The target was a nucleoside-diphosphate kinase regulator from Chitinophagaceae.

Target sequence: MKNKAKTPAAVKKHLLLTSDDHELLLFYLKGGTEVKSFDRSNIAALQEELKRAQLVDKADFPRDVVKINSRVKVKMEGKKEAMEFTVVTPDKADIRERKISVLAPVGTALLGFRKGQQVQWEVPAGKKTFTILEVKNE

Starting binder sequence: SSELEREYREKYREMMDAYDELEEERRRRKKLGGEDEEEIDEDFLLDLMEVENKYYLQLMAIRAMIEAEKQ

Here is the predicted structure of the unmutated complex.
Amino acid sequence: MKNKAKTPAAVKKHLLLTSDDHELLLFYLKGGTEVKSFDRSNIAALQEELKRAQLVDKADFPRDVVKINSRVKVKMEGKKEAMEFTVVTPDKADIRERKISVLAPVGTALLGFRKGQQVQWEVPAGKKTFTILEVKNE
Amino acid sequence: SSELEREYREKYREMMDAYDELEEERRRRKKLGGEDEEEIDEDFLLDLMEVENKYYLQLMAIRAMIEAEKQ
């Protein structure tokens, strides 16, 4: 088993996070947990995954698993062109710079998944499927 | 406070209205024809992300103020 390349990608049972990312996510989610009318399914699901997260030192974190600050190339199912984004904290989000918030539905959908996997982004009109083509971690 | 909670609900409604407007525009462009539908769908995806980005940050900020009042 190779530590980097053989780590099971984005199995929903165990979200892989660095300690820093885990603390950041808990901080942002603490502020939002009491609003029932705004409780979207992506946030509720993320909160449950954080309880079961597996913490990995940054030096050992898999290079093909999406985390905060990952640069991700994705392809929408049924489309020919890929799109590239960086997953960031909410305060750094800027679609003009292709930076998407990890707490927005599109960012939450990508977190913890790995190159080659399909993820679903839930929008009001239904679900959209991306295939992750590349992940770059610093 | 009830005022911050009202502000939160109003901002959430604005976000949902923005989503509805994007879907209506997408449908209108496709119904008219003459445009590349893949380009229409790509514009729509980026606009969805922009709405998410704009409103999610604002909603979280209001939520943080509500939580601060509880202390």

Every structure and outcome here came from a computational prediction, and none was confirmed by experiment.

## Variant 1

We begin with E38->M/N53->L, for which computed binding went down sharply. In the starting binder, E38 had hydrogen-bonded to the backbone of target K80, and N53 had rested against target A93 and I95. With both made hydrophobic, the binder could not be placed reliably. Lost polar bonding may have contributed, but neither substitution was tested alone.

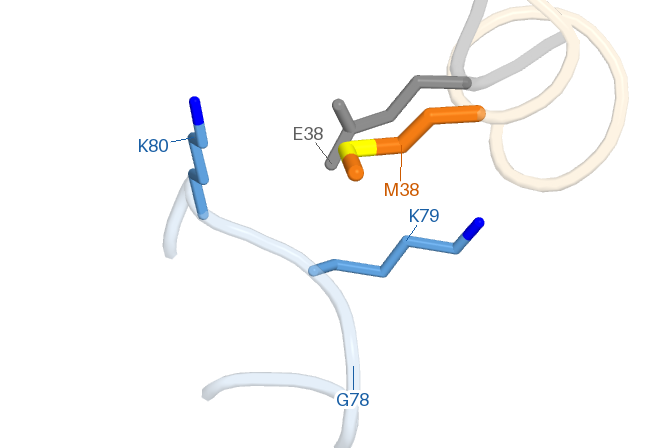
Binder E38->M overlaid on the earlier pose near target G78, K79 and K80, with the old side chain gray, the new orange and target residues blue. Each close-up shows one of several predicted models, with close polar atoms joined by dashes; the text goes by what most predictions agree on, which may be fewer bonds.

## Variant 2

With L45->V, predicted affinity increased, and this became the working design. The binder's leucine had touched target M76, W121 and K128, whereas valine settled against M83 and W121. A compact side chain that branches near the backbone may have fitted this methionine and tryptophan surface more comfortably.

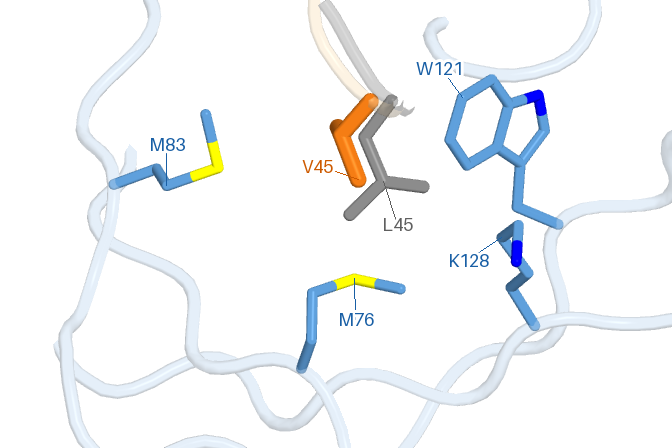
Binder L45->V among target M76, M83, W121 and K128.

## Variant 3

Y8->F/E52->V was predicted to bind far worse than the working design. Binder Y8 had hydrogen-bonded to target D39, while E52 had lain against target P105 and W121, hydrogen-bonding to W121 and the V106 backbone. Neither replacement side chain could make those bonds, a plausible reason why no dependable complex emerged.

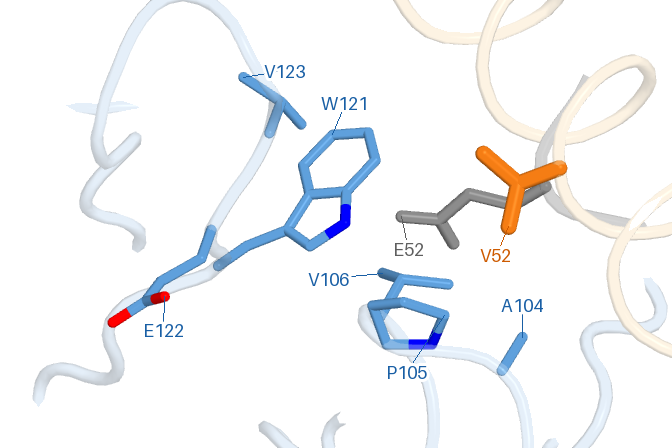
Binder E52->V overlaid on the earlier pose, near target P105, V106 and W121.

## Variant 4

Next came E52->S/E67->Q, and predicted binding was greatly reduced, with no trustworthy placement. Binder E67 had touched target T33. Serine kept position 52 polar but was probably too short to reach target V106 and W121, although the accompanying substitution left the blame uncertain.

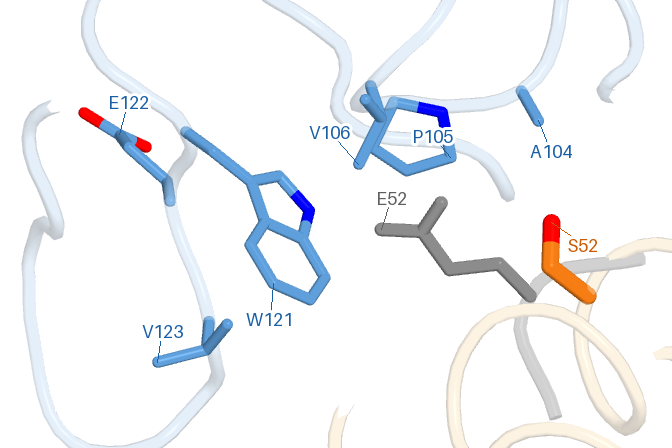
Binder E52->S beside target P105, V106 and W121.

## Variant 5

D41->F/L46->A was far inferior by the score. Binder D41 had formed a salt bridge with target K79, and L46 had nestled against target M83, F85 and R98. The pair removed both a complementary charge and hydrophobic bulk, and either loss could explain why the binder's position became uncertain.

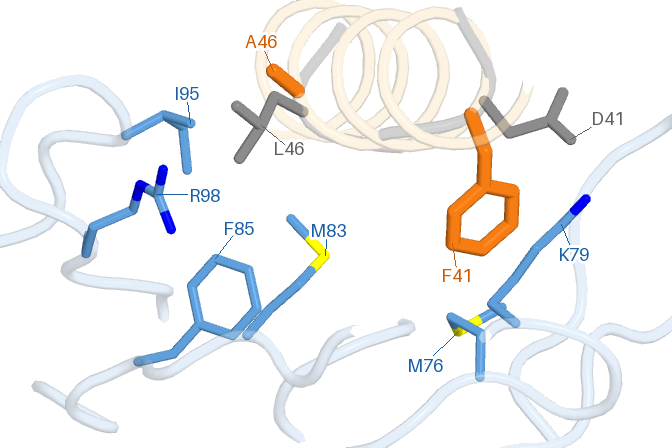
Binder D41->F/L46->A overlaid on the earlier pose, near target K79, M83, F85 and R98.

## Variant 6

For M49->I/M60->T, computed binding went up markedly, and both substitutions joined V45 in the working design. Binder I49 kept methionine's contacts with target F85, I95, V106 and W121 and added I100. At binder position 60, contact shifted from target I43 to L103.

Binder N53 also gained hydrogen bonds to the backbone of target K99 and S101. Isoleucine may have filled its hydrophobic pocket better and helped seat the helix, but the gain belonged to the pair.

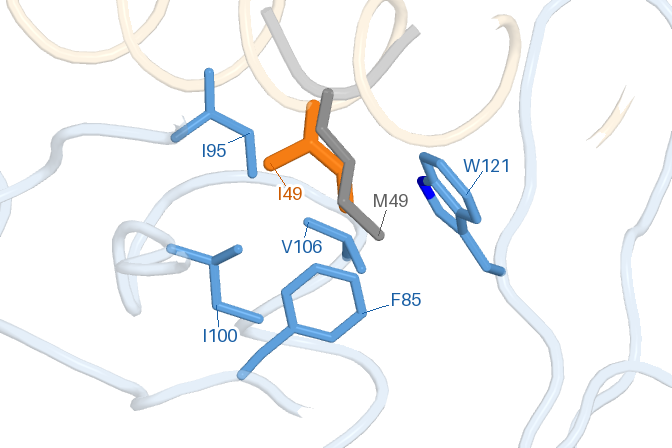
Binder M49->I among target F85, I95, I100, V106 and W121.

## Variant 7

Y8->H/V45->I left predicted binding essentially unchanged and was not kept. Binder H8 lost tyrosine's hydrogen bond to target D39, while I45 retained target M76, M83 and W121 and added K79. Position 45 seemed to accept either of these similarly branched residues, unless opposing effects had cancelled.

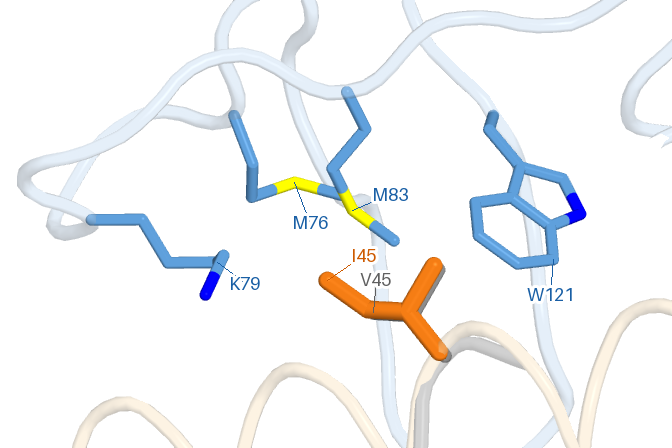
Binder V45->I with target M76, K79, M83 and W121.

## Variant 8

Under I49->L/E52->R, predicted affinity decreased steeply, and no reliable arrangement was found. Leucine changed the shape offered to the pocket around target F85 and I100. Arginine put a long, positive hydrogen-bond donor where binder E52 had accepted bonds from target V106 and W121. That mismatch seemed the likelier cause, though it was not isolated.

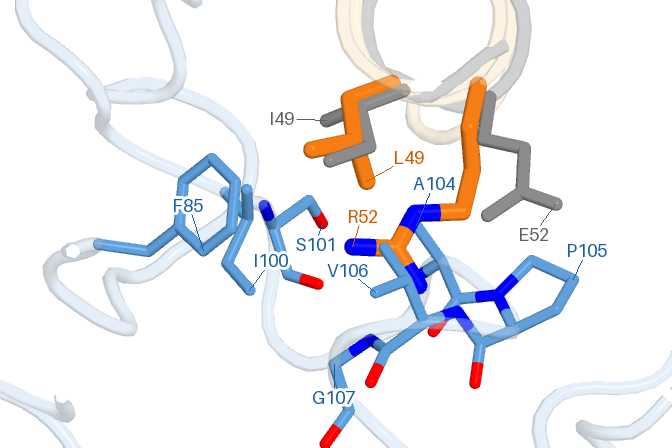
Binder I49->L/E52->R overlaid on the earlier pose, near target F85, I100, P105 and V106.

## Variant 9

E42->Q/E50->D came out about level by the score, so the working design stood. Binder E42 had leaned on target M83, whereas glutamine only grazed M83 and E81. Binder D50, though shorter than glutamate, still reached target I95. Both positions apparently tolerated conservative changes.

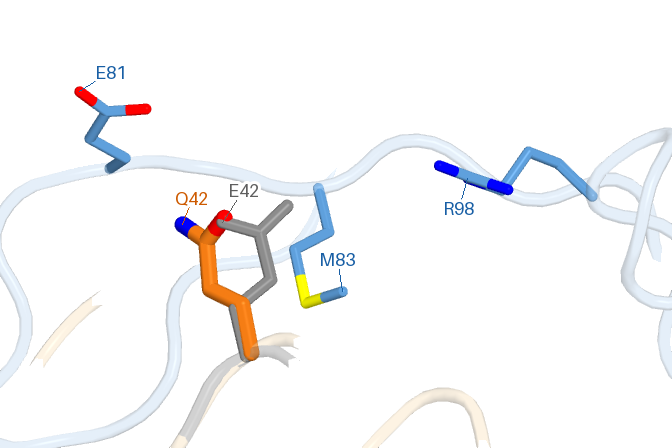
Binder E42->Q near target E81, M83 and R98.

## Variant 10

The single substitution L46->Y was predicted to bind worse. Tyrosine kept leucine's contacts with target M83, F85, I95 and R98, and even added a hydrogen bond to R98. Farther along the helix, however, binder E38 lost its contact with target K79 and its bonds to the K80 and E81 backbone. The larger ring may have nudged the helix away from that loop.

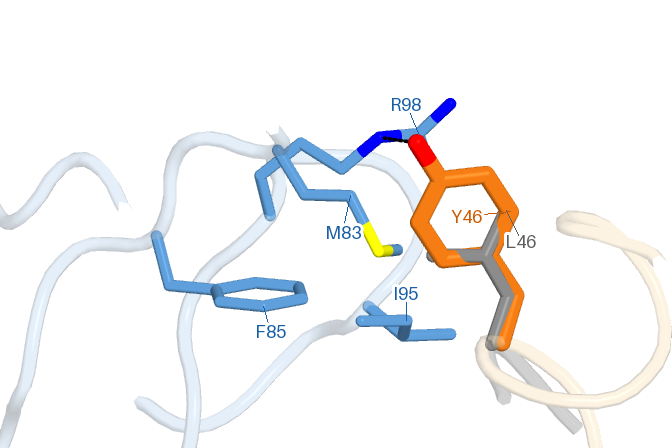
Binder L46->Y against target M83, F85, I95 and R98.

## Variant 11

With F44->H/L57->K, predicted binding was improved, and both substitutions entered the working design. Binder F44 had lain against target K128, and L57 against target P90. Their replacements made only glancing contact, with K57 also approaching target D91. On the binder's first helix, E5 and Y8 gained contacts with target E34 and V35, respectively.

Polar residues may have suited these sites beside charged target groups, and lysine may have benefited from the nearby aspartate, but the contacts offered no clear explanation.

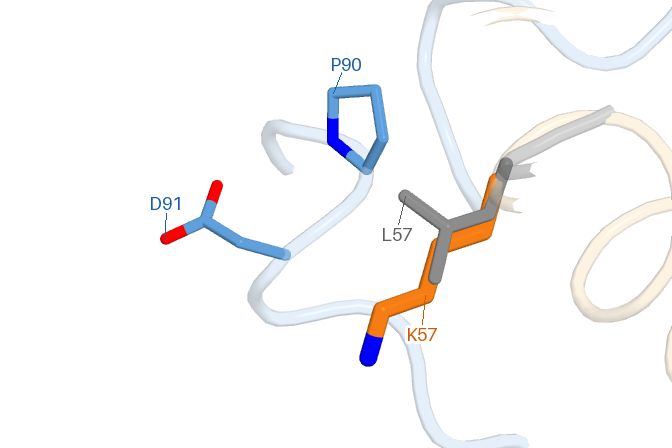
Binder L57->K beside target P90 and D91.

## Variant 12

E42->A/E52->D sent computed binding down a long way. Binder A42 scarcely reached target M83. Binder D52 touched target A104 and P105 but lost the hydrogen bonds to V106 and W121. Since aspartate carries the same charge on a shorter side chain, reach probably mattered at position 52, although alanine may have shared the cost.

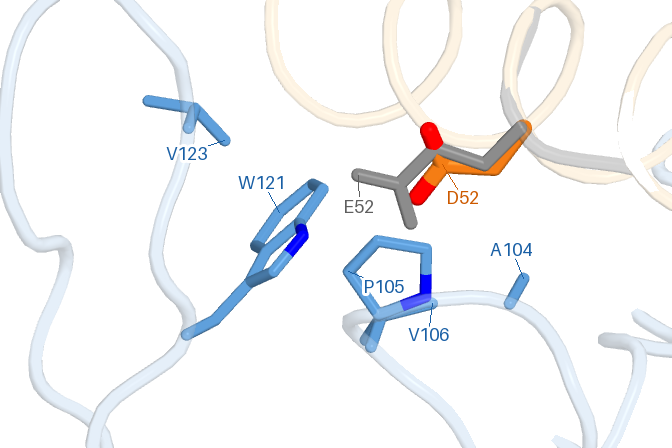
Binder E52->D near target A104, P105, V106 and W121.

## Variant 13

For E52->M/Y56->W, predicted affinity decreased greatly, leaving no credible binding geometry. Methionine lacked the hydrogen-bonding carboxylate of binder E52. Binder Y56 had bonded to target D39 and N42 while fitting against I43, L103, A104 and P105. Tryptophan, bulkier and without the hydroxyl, could have disrupted that site as well.

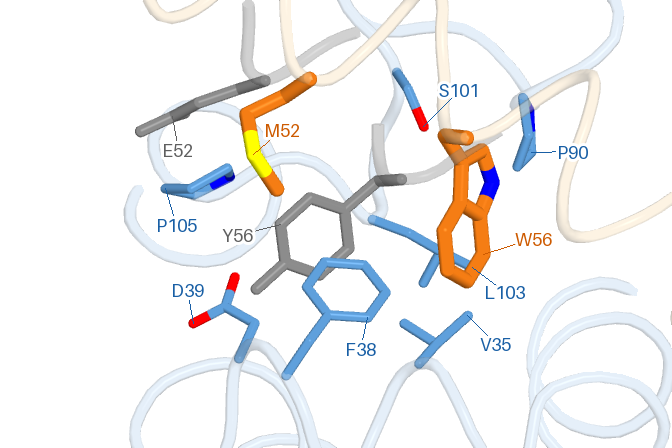
Binder E52->M/Y56->W with target F38, D39, L103 and P105.

## Variant 14

E5->R/E52->Q was inferior by the score. Binder R5 removed a like-charge pairing with target E34 but only brushed E34 and F38. Binder Q52 preserved the hydrogen bonds to target V106 and W121, which may explain why the decline was milder than in the other variants at this position. The remaining loss could have come from either substitution.

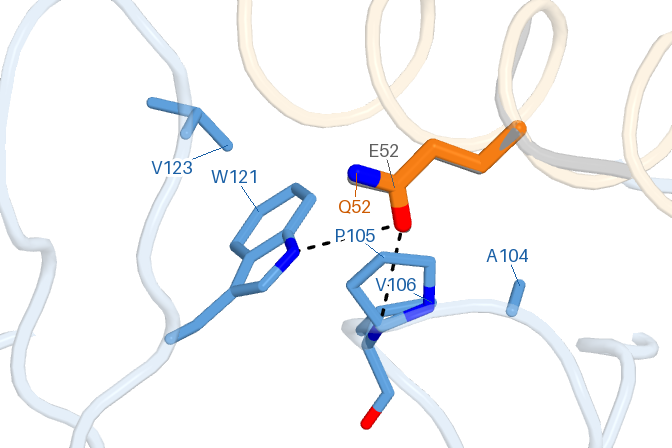
Binder E52->Q beside target P105, V106 and W121.

## Variant 15

After E7->L/R63->L, computed binding stayed about the same, and neither substitution was retained. Binder position 7 had no consistent target contact in either form. Binder L63 gave up arginine's hydrogen bond to the backbone of target Y28 and lay against V35, F38 and I43. Hydrophobic packing perhaps made up for the missing bond.

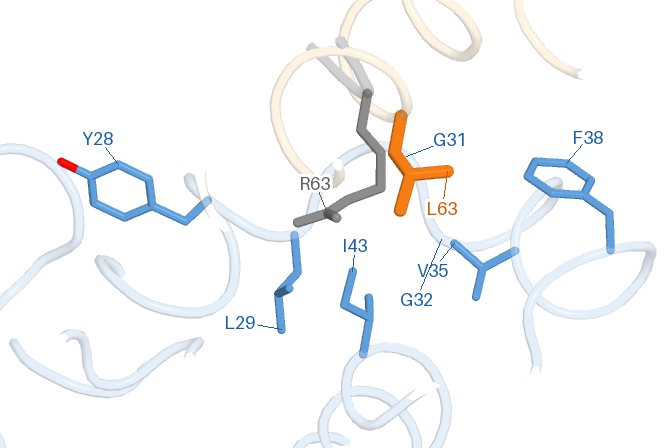
Binder R63->L among target Y28, V35, F38 and I43.

## Variant 16

E42->Q, now on its own, made no appreciable difference to predicted affinity and was set aside. Glutamine rested on target M83 as glutamate had, suggesting that the binder did not need a negative charge here.

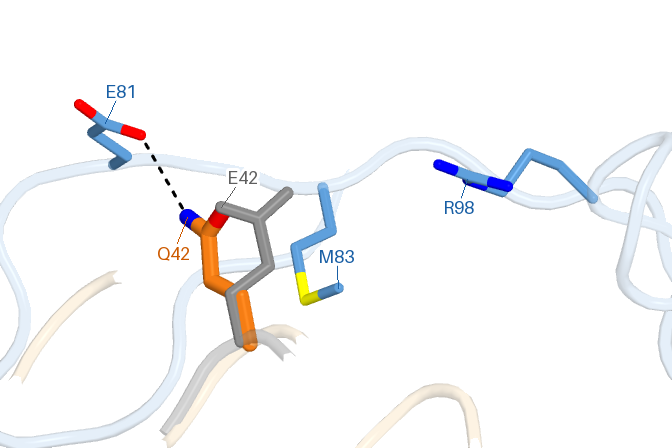
Binder E42->Q with target E81, M83 and R98.

## Variant 17

L46->M/K57->Y was predicted to bind much worse. Binder M46 kept leucine's neighbors, target M83, F85, I95 and R98, while Y57 pressed against target Y28 and P90. Binder E5 and Y8 lost their contacts with target E34 and V35, but the same losses had been harmless in variant 16. The contacts therefore did not explain the drop.

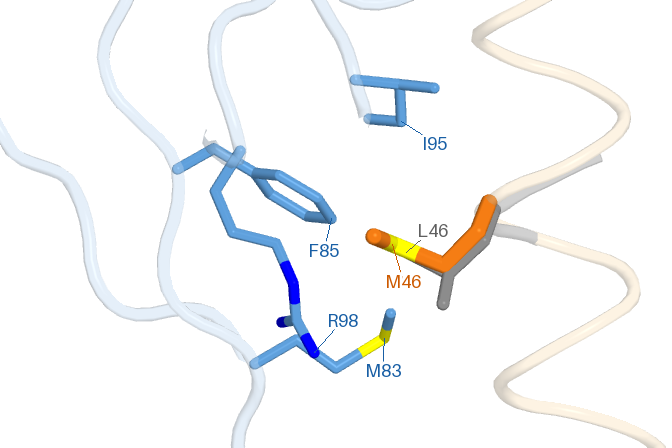
Binder L46->M against target M83, F85, I95 and R98.

## What the target wanted

The best design overall was variant 11, carrying F44->H/L45->V/M49->I/L57->K/M60->T. It was predicted to bind far better than the starting design.

Final binder sequence: SSELEREYREKYREMMDAYDELEEERRRRKKLGGEDEEEIDEDHVLDLIEVENKYYKQLTAIRAMIEAEKQ

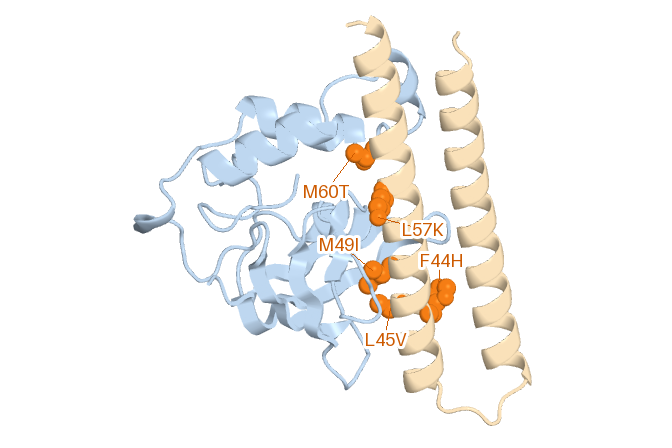
The whole final complex, with the target pale blue, the binder pale orange and side chains that differ from the start as orange spheres.

The predictions favored a binder whose second helix laid compact aliphatic side chains against target M83, F85, I95, I100 and W121. That meant valine, or perhaps isoleucine, at binder position 45, leucine at 46, and isoleucine at 49, which arrived together with threonine at 60.

Around that core, they favored well-placed polar groups, above all binder E52, with the length to hydrogen-bond to target W121 and the V106 backbone. Every variant that replaced it had reduced predicted binding, though each carried another substitution too. Binder Y56, N53, E38 and D41 also appeared worth keeping for their hydrogen bonds or salt bridge, again on evidence from paired changes. Histidine at 44 and lysine at 57 were preferred as a pair, while positions 7, 42, 50 and 63 allowed some freedom.

The predictions argued against shortening E52, making it hydrophobic or reversing its charge, and against putting tyrosine at 46, where a new hydrogen bond came with lost contacts elsewhere along the helix.